The target is an HTH luxR-type domain-containing protein from the fungal group leotiomyceta, and the sequence used here may be just one domain of it. The site has two parts: a helical stretch with the short loop that follows it, and a separate loop later in the chain. The binder is a nanobody.

Target sequence: MAPHDSATRAQVVALKVFGASNEDIEQQTGIKARTVNSIYDRAIQRGFNPYAEHPIVYNIHVEDAPRSGRP

Starting nanobody: QVQLQESGGGLVQAGGSLRLSCAVSGSIFSLNIMDWYRQAPGKQRELVASLRGNGDTYYADSVKGRFTITRDNAKNTVYLQMNSLKPEDTAVYYCHALVLLNISGLRYEEYWGQGTQVTVSS

Co-folded model of the target and the binder:
Amino acid sequence: MAPHDSATRAQVVALKVFGASNEDIEQQTGIKARTVNSIYDRAIQRGFNPYAEHPIVYNIHVEDAPRSGRP
Amino acid sequence: QVQLQESGGGLVQAGGSLRLSCAVSGSIFSLNIMDWYRQAPGKQRELVASLRGNGDTYYADSVKGRFTITRDNAKNTVYLQMNSLKPEDTAVYYCHALVLLNISGLRYEEYWGQGTQVTVSS
């Protein structure tokens, strides 16, 4: 079982935007506090806009890294 | 029920300062996003400043260095300190909040104030 899935990563991003501490996010999700920042930063790099009027987390923001080959 | 009430707007000469207040009724100072928007006549509403629950701030380029968003949790109030005001800052300023209702379900509610007019004369 993967340590966390995309739905759990979306929860991490949303909780960060609303101001939850990394420790509270770990308690809620099981994702280690030091991993929270990398999930959030990667969502930003992939186009998540935390300053949108409605900051919606889409799957592309939090999905696993794309495979190197083409499907 | 959460309600947002702006105050502190008015007429001011260019170069002057105003401090807007947004009084929040209800308990929302745990997990939330607090913003100031503005809308000039004939223009779309634009984000001016944002304060995240973790203390992170954002400012539109047009106001950066002149405006400061802050909050006072004891008074349930968010402020926008506006310095070095210019005629182009003339607008209705709105307080805006997103308040997280449920951590596990990621549900939130959106609230808007009724707005306060800021007019900057040359």
């Amino acid at each position: 079982m993967a340590p966390h899935d995309s739905a759990t990563r979306a929860q991490v991003v949303a909780l960060k935007v609303f101001g939850a501490s990394n420790e509270d996010i770990e308690q809620q999700t099981g994702i280690k506090a030091r991993t929270v920042n990398s999930i959030y930063d990667r969502a930003i790099q992939r186009g998540f806009n935390p300053y949108a009027e409605h900051p919606i987390v889409y799957n592309i923001h939090v999905e696993d890294a794309p495979r190197s080959g083409r499907p | 029920q959460v309600q947002l009430q702006e105050s502190g707007g008015g007429l001011v000469q260019a170069g002057g300062s105003l401090r807007l207040s947004c009084a929040v009724s209800g308990s929302i100072f745990s997990l939330n996003i607090m913003d100031w928007y503005r809308q000039a006549p004939g223009k779309q509403r634009e984000l001016v400043a944002s304060l995240r629950g973790n203390g992170d701030t954002y400012y539109a380029d047009s106001v950066k260095g002149r405006f400061t968003i802050t909050r006072d949790n004891a008074k349930n109030t968010v402020y926008l300190q506006m310095n070095s005001l210019k005629p182009e800052d003339t607008a209705v300023y709105y307080c805006h909040a997103l308040v997280l209702l449920n951590i596990s379900g990621l549900r939130y509610e959106e609230y808007w104030g009724q707005g306060t007019q800021v007019t900057v004369s040359s």

All structures and binding effects described here are computed predictions, not measurements. Residues are numbered sequentially along each chain, without an antibody numbering scheme.

In the starting model, the binder's L31 and I33 (CDR1) and L98, L100 and Y108 (CDR3) surround target F18 on the helix. Binder I103 and L106 lie further along it, near target L15. On the later loop, CDR2 meets target Y51, framework R45 forms a salt bridge with target E53, and binder E110 hydrogen-bonds to target H54.

Each variant is made from the incumbent, the best design so far, and compared with it. All edits are in the binder.

## Variant 1: V99L and Y108F

V99L and Y108F, both in CDR3, are expected to leave affinity essentially intact. Position 99 only grazes target F18, whether valine or leucine. The ring at 108 still rests on F18 without its hydroxyl and now also meets target H54. The hydroxyl seems dispensable here, but the starting design remains the incumbent.

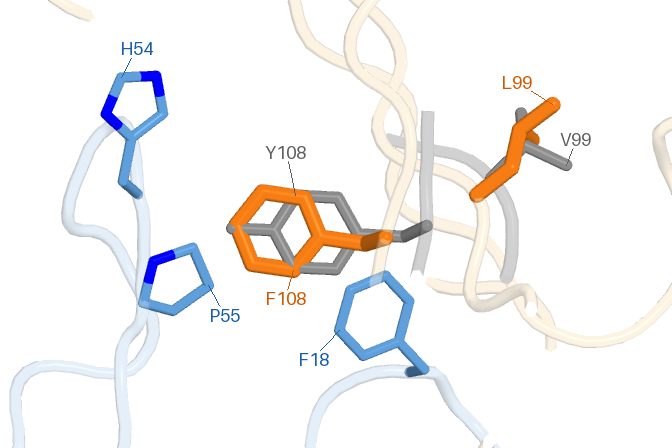
Y108F and V99L near target F18, H54 and P55, with old side chains in gray, new ones in orange and target residues in blue. Only one of the repeated predictions is pictured each time, with dashes for its possible hydrogen bonds; the text follows the consensus of the predictions, so the two can differ.

## Variant 2: Y58N and L98T

Y58N with L98T is predicted to destabilize the complex severely. In the incumbent, Y58 of CDR2 lies against target Y51, and L98 spans target F18 and P55, linking both parts of the site. The variant cannot be placed reliably, so its contacts are unknown. Both replacements are smaller and more polar, and lost nonpolar contact is a plausible cause.

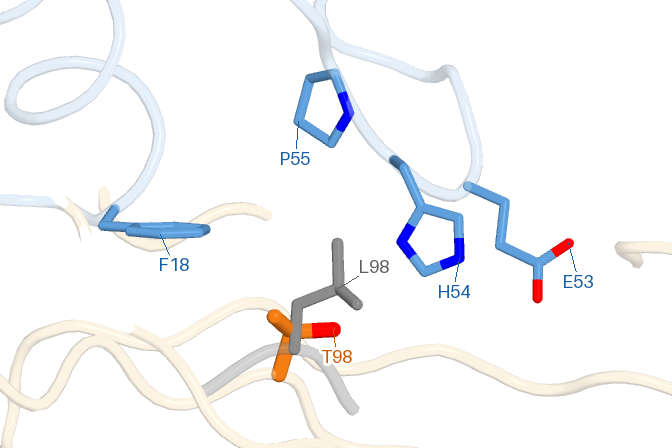
L98T with target F18, E53, H54 and P55.

## Variant 3: N102S and Y108F

The N102S and Y108F variant is predicted to leave the binder less able to bind. Neither residue at CDR3 position 102 holds a steady contact, and F108 stays on target F18. Elsewhere, binder G53 gains a backbone hydrogen bond to target V17, while binder E110 and W112 lose their packing against target H54 and E53, respectively. That looser hold may matter, though the edited residues' own contacts do not explain it.

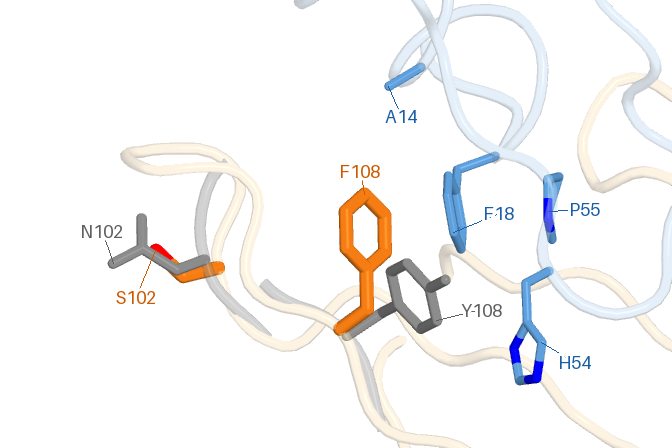
Y108F and N102S with target A14, F18, H54 and P55.

## Variant 4: L31I and Y108R

With L31I and Y108R, the modelled interface is likely worse than the incumbent's. L31 covers target F18, G19 and A20, whereas isoleucine reaches only F18. R108 keeps the F18 contact and adds a hydrogen bond to the backbone of target P55, but binder L106 loses target Q11. The new bond apparently does not make up for the lost packing.

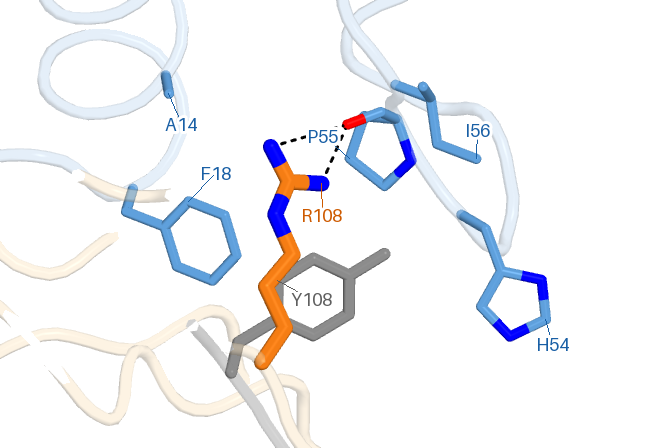
Y108R with target A14, F18, H54, P55 and I56.

## Variant 5: S30G and L98S

S30G and L98S are expected to lower affinity. Position 30 in CDR1 only brushes target F18, before and after. Serine at 98 still touches F18 but no longer reaches target P55. The binder shifts and gains some contacts, yet loses the salt bridge from R45 to target E53 and the hydrogen bond from E110 to target H54. Leucine at 98 may help keep these polar partners aligned.

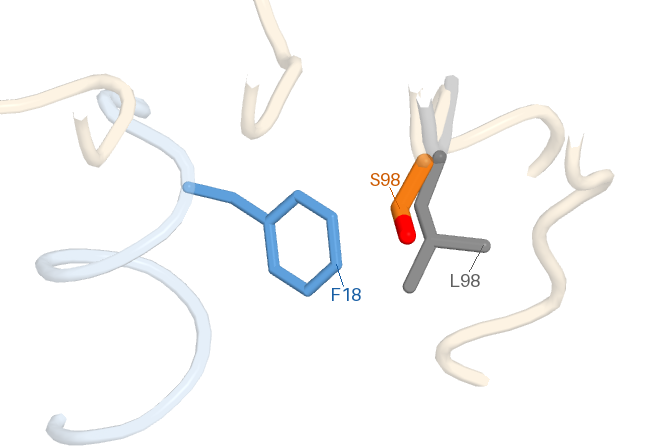
L98S beside target F18, with the old binder laid onto the new pose.

## Variant 6: N32D and L98Y

The computed outcome of N32D with L98Y is a less stable complex. N32 in CDR1 makes a backbone-to-backbone hydrogen bond with target F18, which D32 hardly touches. Y98 keeps target F18 and P55 and adds hydrogen bonds to target H54 and the E53 backbone. However, binder E110 loses its hold on H54, and W112 comes off E53. The tyrosine seems to gain its bonds at its neighbours' expense.

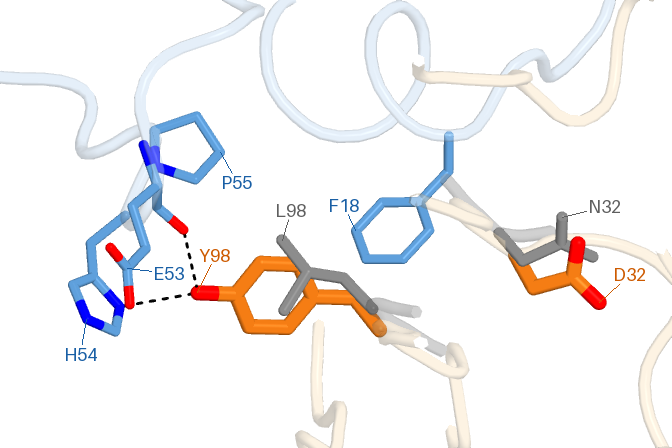
L98Y and N32D with target F18, E53, H54 and P55.

## Variant 7: G53A and L100K

G53A with L100K is predicted to leave the binder far less able to bind. Binder G53 in CDR2 sits at the fringe of target F18 and G19, while L100 presses on F18. No dependable model of the new complex emerges. A charged lysine is a poor substitute for leucine in a nonpolar cluster and is the likelier culprit, though the edits are not tested separately.

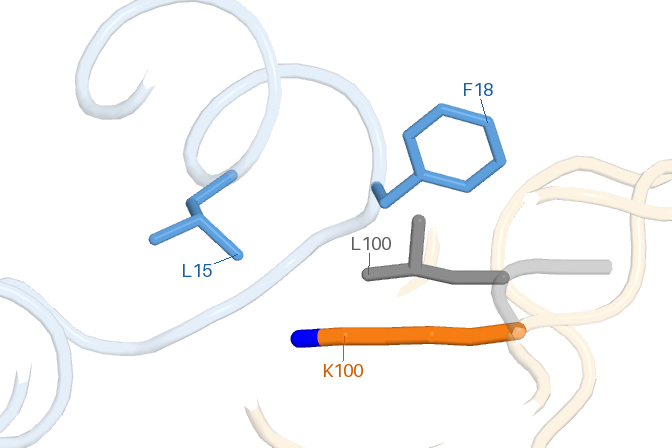
L100K near target L15 and F18, with the variant laid onto the earlier design's pose.

## Variant 8: N32S and Y58N

N32S and Y58N give a predicted interface that is worse than the incumbent's. Like aspartate, serine at 32 loses the backbone hydrogen bond to target F18, which suggests that this side chain influences the shape of CDR1. N58 still meets target Y51, but offers no aromatic ring. Binder H96 gains a contact with target E53, apparently too little to compensate.

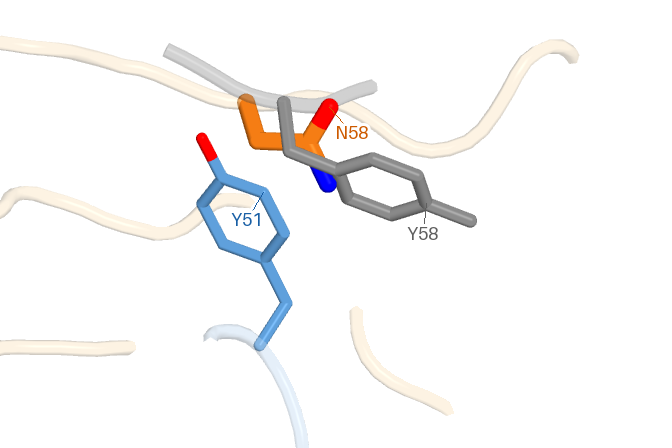
Y58N beside target Y51.

## Variant 9: G53L and V99G

G53L and V99G are expected to lower affinity sharply. Both original residues only skim target F18, and the variant has no trustworthy placement, so contacts cannot explain the loss. Leucine adds bulk to CDR2, while glycine could loosen the CDR3 segment that presents L98 and L100.

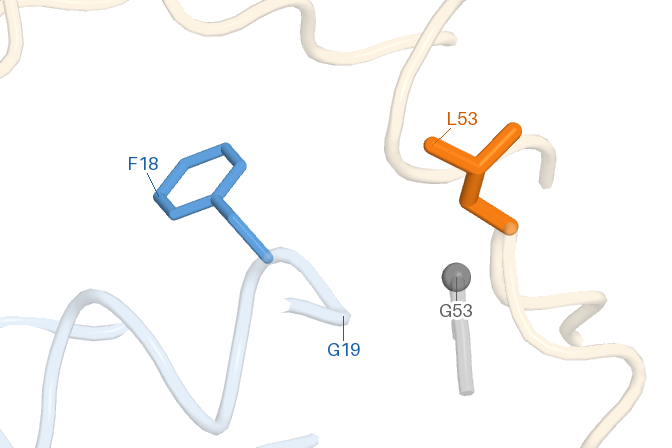
G53L beside target F18 and G19.

## Variant 10: L98Y and G105L

L98Y with G105L is predicted to destabilize the complex. Position 105 in CDR3 has no lasting target contact with either residue. Y98 again hydrogen-bonds to target H54 and the E53 backbone, and binder E110 again loses H54. Seeing this exchange alongside two different edits strengthens the inference that tyrosine competes with E110.

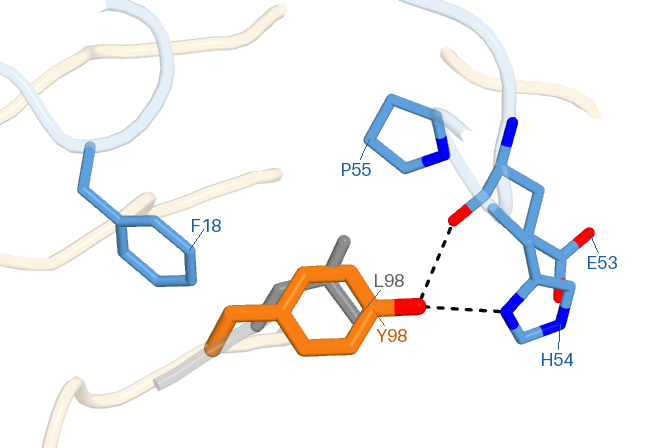
L98Y with target F18, E53, H54 and P55.

## Variant 11: G53L and I103F

The G53L and I103F variant is predicted to be about as able to bind as the incumbent, and is not kept. Binder L53 makes only glancing contact with target F18. F103 retains isoleucine's contacts with target L15 and Q28 and adds a backbone hydrogen bond to target Q11, while binder Y108 gains target H54. Since leucine can fit at 53, suspicion in variants 7 and 9 falls more on L100K and V99G.

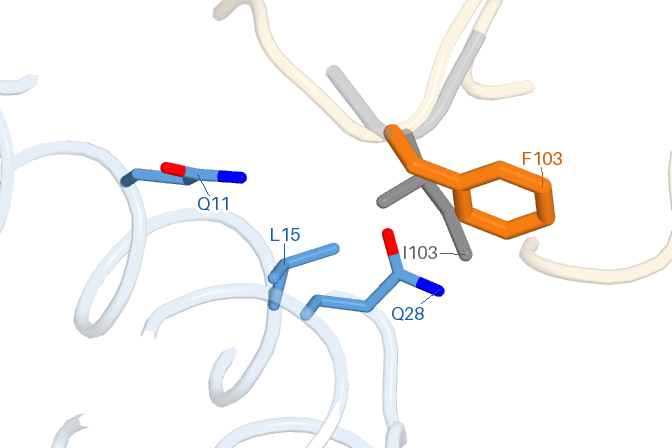
I103F with target Q11, L15 and Q28.

## Variant 12: G53S and S104E

With G53S and S104E, the modelled interface is far better than the incumbent's. Where glycine only brushed the target, binder S53 makes a backbone-to-backbone hydrogen bond with target F18. Serine is less flexible than glycine and may steady CDR2 in a suitable shape. In CDR3, S104 grazes target Q11 and Q28, and E104 only Q11, while neighbouring I103 moves from Q28 to Q11. Either change could contribute, and both are carried forward in the new incumbent.

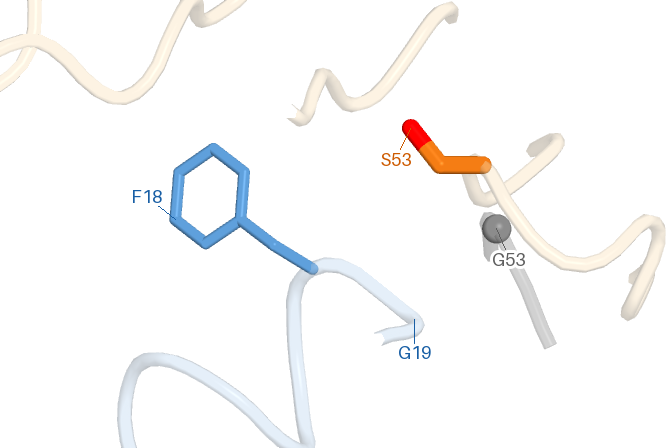
G53S beside target F18 and G19.

## Variant 13: L98I and Y108I

L98I and Y108I are expected to lower affinity greatly. I98 keeps target F18 but loses P55, and I108 loses the steady contact that tyrosine had with F18. The tip of CDR3 also rearranges: binder N102 gains a hydrogen bond to target Q28, but I103 leaves target Q11 and L15. Being nonpolar is apparently not enough, since isoleucine branches close to the backbone and may lack the reach needed here.

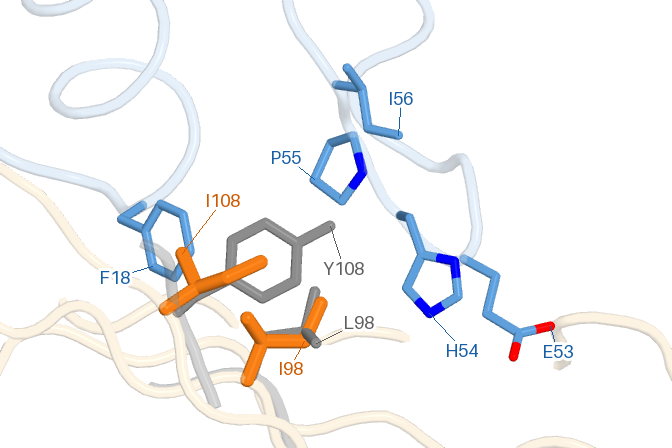
L98I and Y108I with target F18, E53, H54, P55 and I56.

## Variant 14: I103V and E110D

I103V with E110D is predicted to leave the stability of the complex about unchanged, so the incumbent stays. Valine preserves the contacts with target Q11 and L15. Aspartate, like glutamate, lies against target H54 and hydrogen-bonds to it, still close to the like charge of target E53. Both positions seem to tolerate a side chain one carbon shorter.

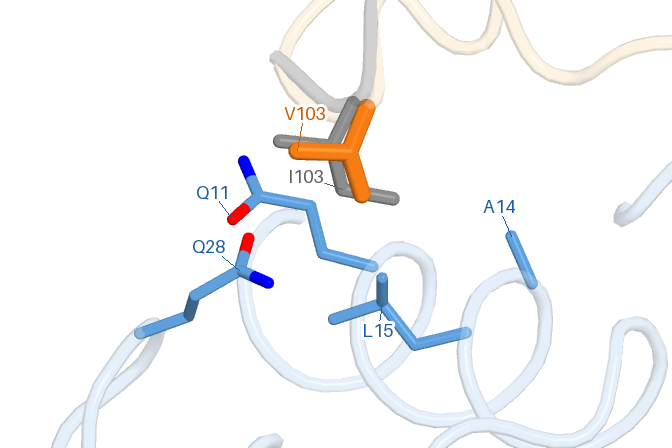
I103V with target Q11, A14, L15 and Q28.

## Variant 15: N102S and I103V

The N102S and I103V variant is predicted to leave the binder better able to bind. Position 102 still has no steady contact, but V103 adds target A14 to Q11 and L15. Binder L106 trades target A10 and Q11 for A14, and Y108 gains a hydrogen bond to the backbone of target P55. CDR3 appears to settle more snugly against the helix. Neither edit brought a gain in its earlier pairing, so the benefit may depend on context. Both are kept in the new incumbent.

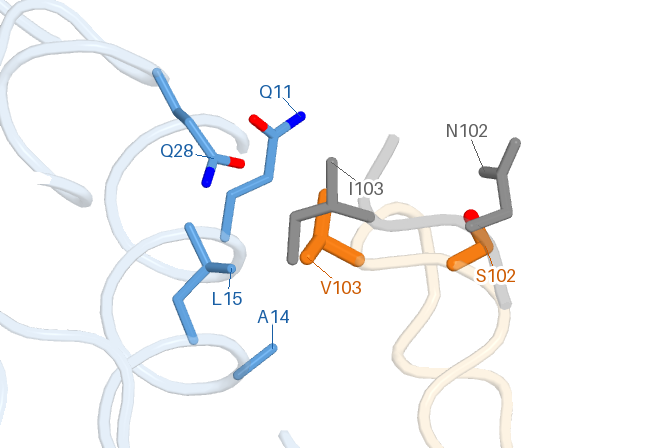
I103V and N102S with target Q11, A14, L15 and Q28.

## Variant 16: L100I and E110M

L100I and E110M give a predicted interface far worse than the incumbent's. I100 still contacts target F18. M110 lies against target E53 and H54, removing the clash of like charges but also the hydrogen bond to H54. Binder L106 slips from target A14 to A10, and Y108 loses its bond to the P55 backbone. The H54 bond may outweigh the repulsion, although the altered branching at 100 could also disturb CDR3.

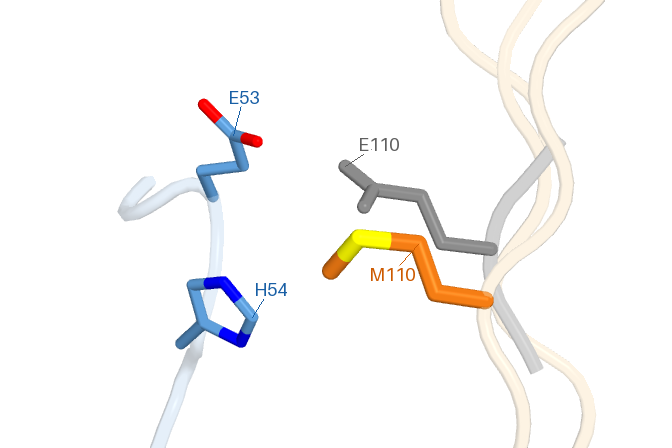
E110M beside target E53 and H54.

## What the target wants

The best design overall is variant 15, which carries G53S, N102S, I103V and S104E. Its interface is modelled with confidence, and it is predicted to bind far better than the starting nanobody.

Final nanobody: QVQLQESGGGLVQAGGSLRLSCAVSGSIFSLNIMDWYRQAPGKQRELVASLRSNGDTYYADSVKGRFTITRDNAKNTVYLQMNSLKPEDTAVYYCHALVLLSVEGLRYEEYWGQGTQVTVSS

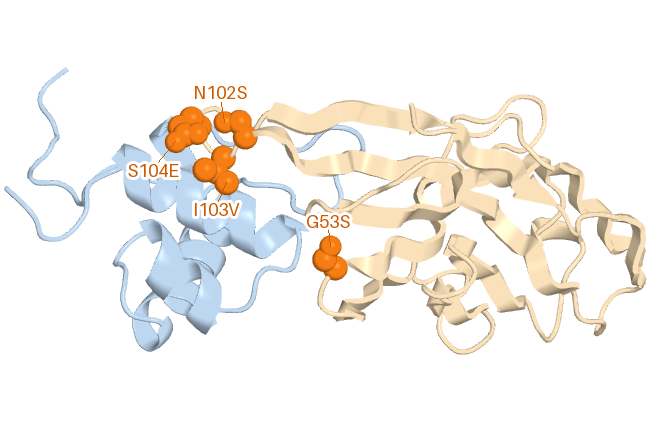
The whole final complex, with the target in pale blue, the binder in pale orange and side chains that differ from the start as orange spheres.

Because edits always came in pairs, preferences at single positions are inferences. The predictions favor a nonpolar enclosure for target F18, built from binder L31, I33, L98, L100, L106 and Y108. Leucine suits 98, where it also reaches target P55, and an aromatic ring suits 108. At the end of the helix they favor serine at binder 53, with its backbone bonded to F18. Against target Q11, A14 and L15 they favor a nonpolar residue at 103, best seen as valine alongside S102 and E104.

On the later loop, the predictions favor keeping binder Y58 against target Y51, R45 paired with target E53, and an acidic side chain at 110 to hydrogen-bond with target H54. They disfavor shrinking, enlarging or rebranching L98, putting a charge at 100 or a glycine at 99, replacing N32 with aspartate or serine, and adding hydrogen bonds at the cost of existing contacts.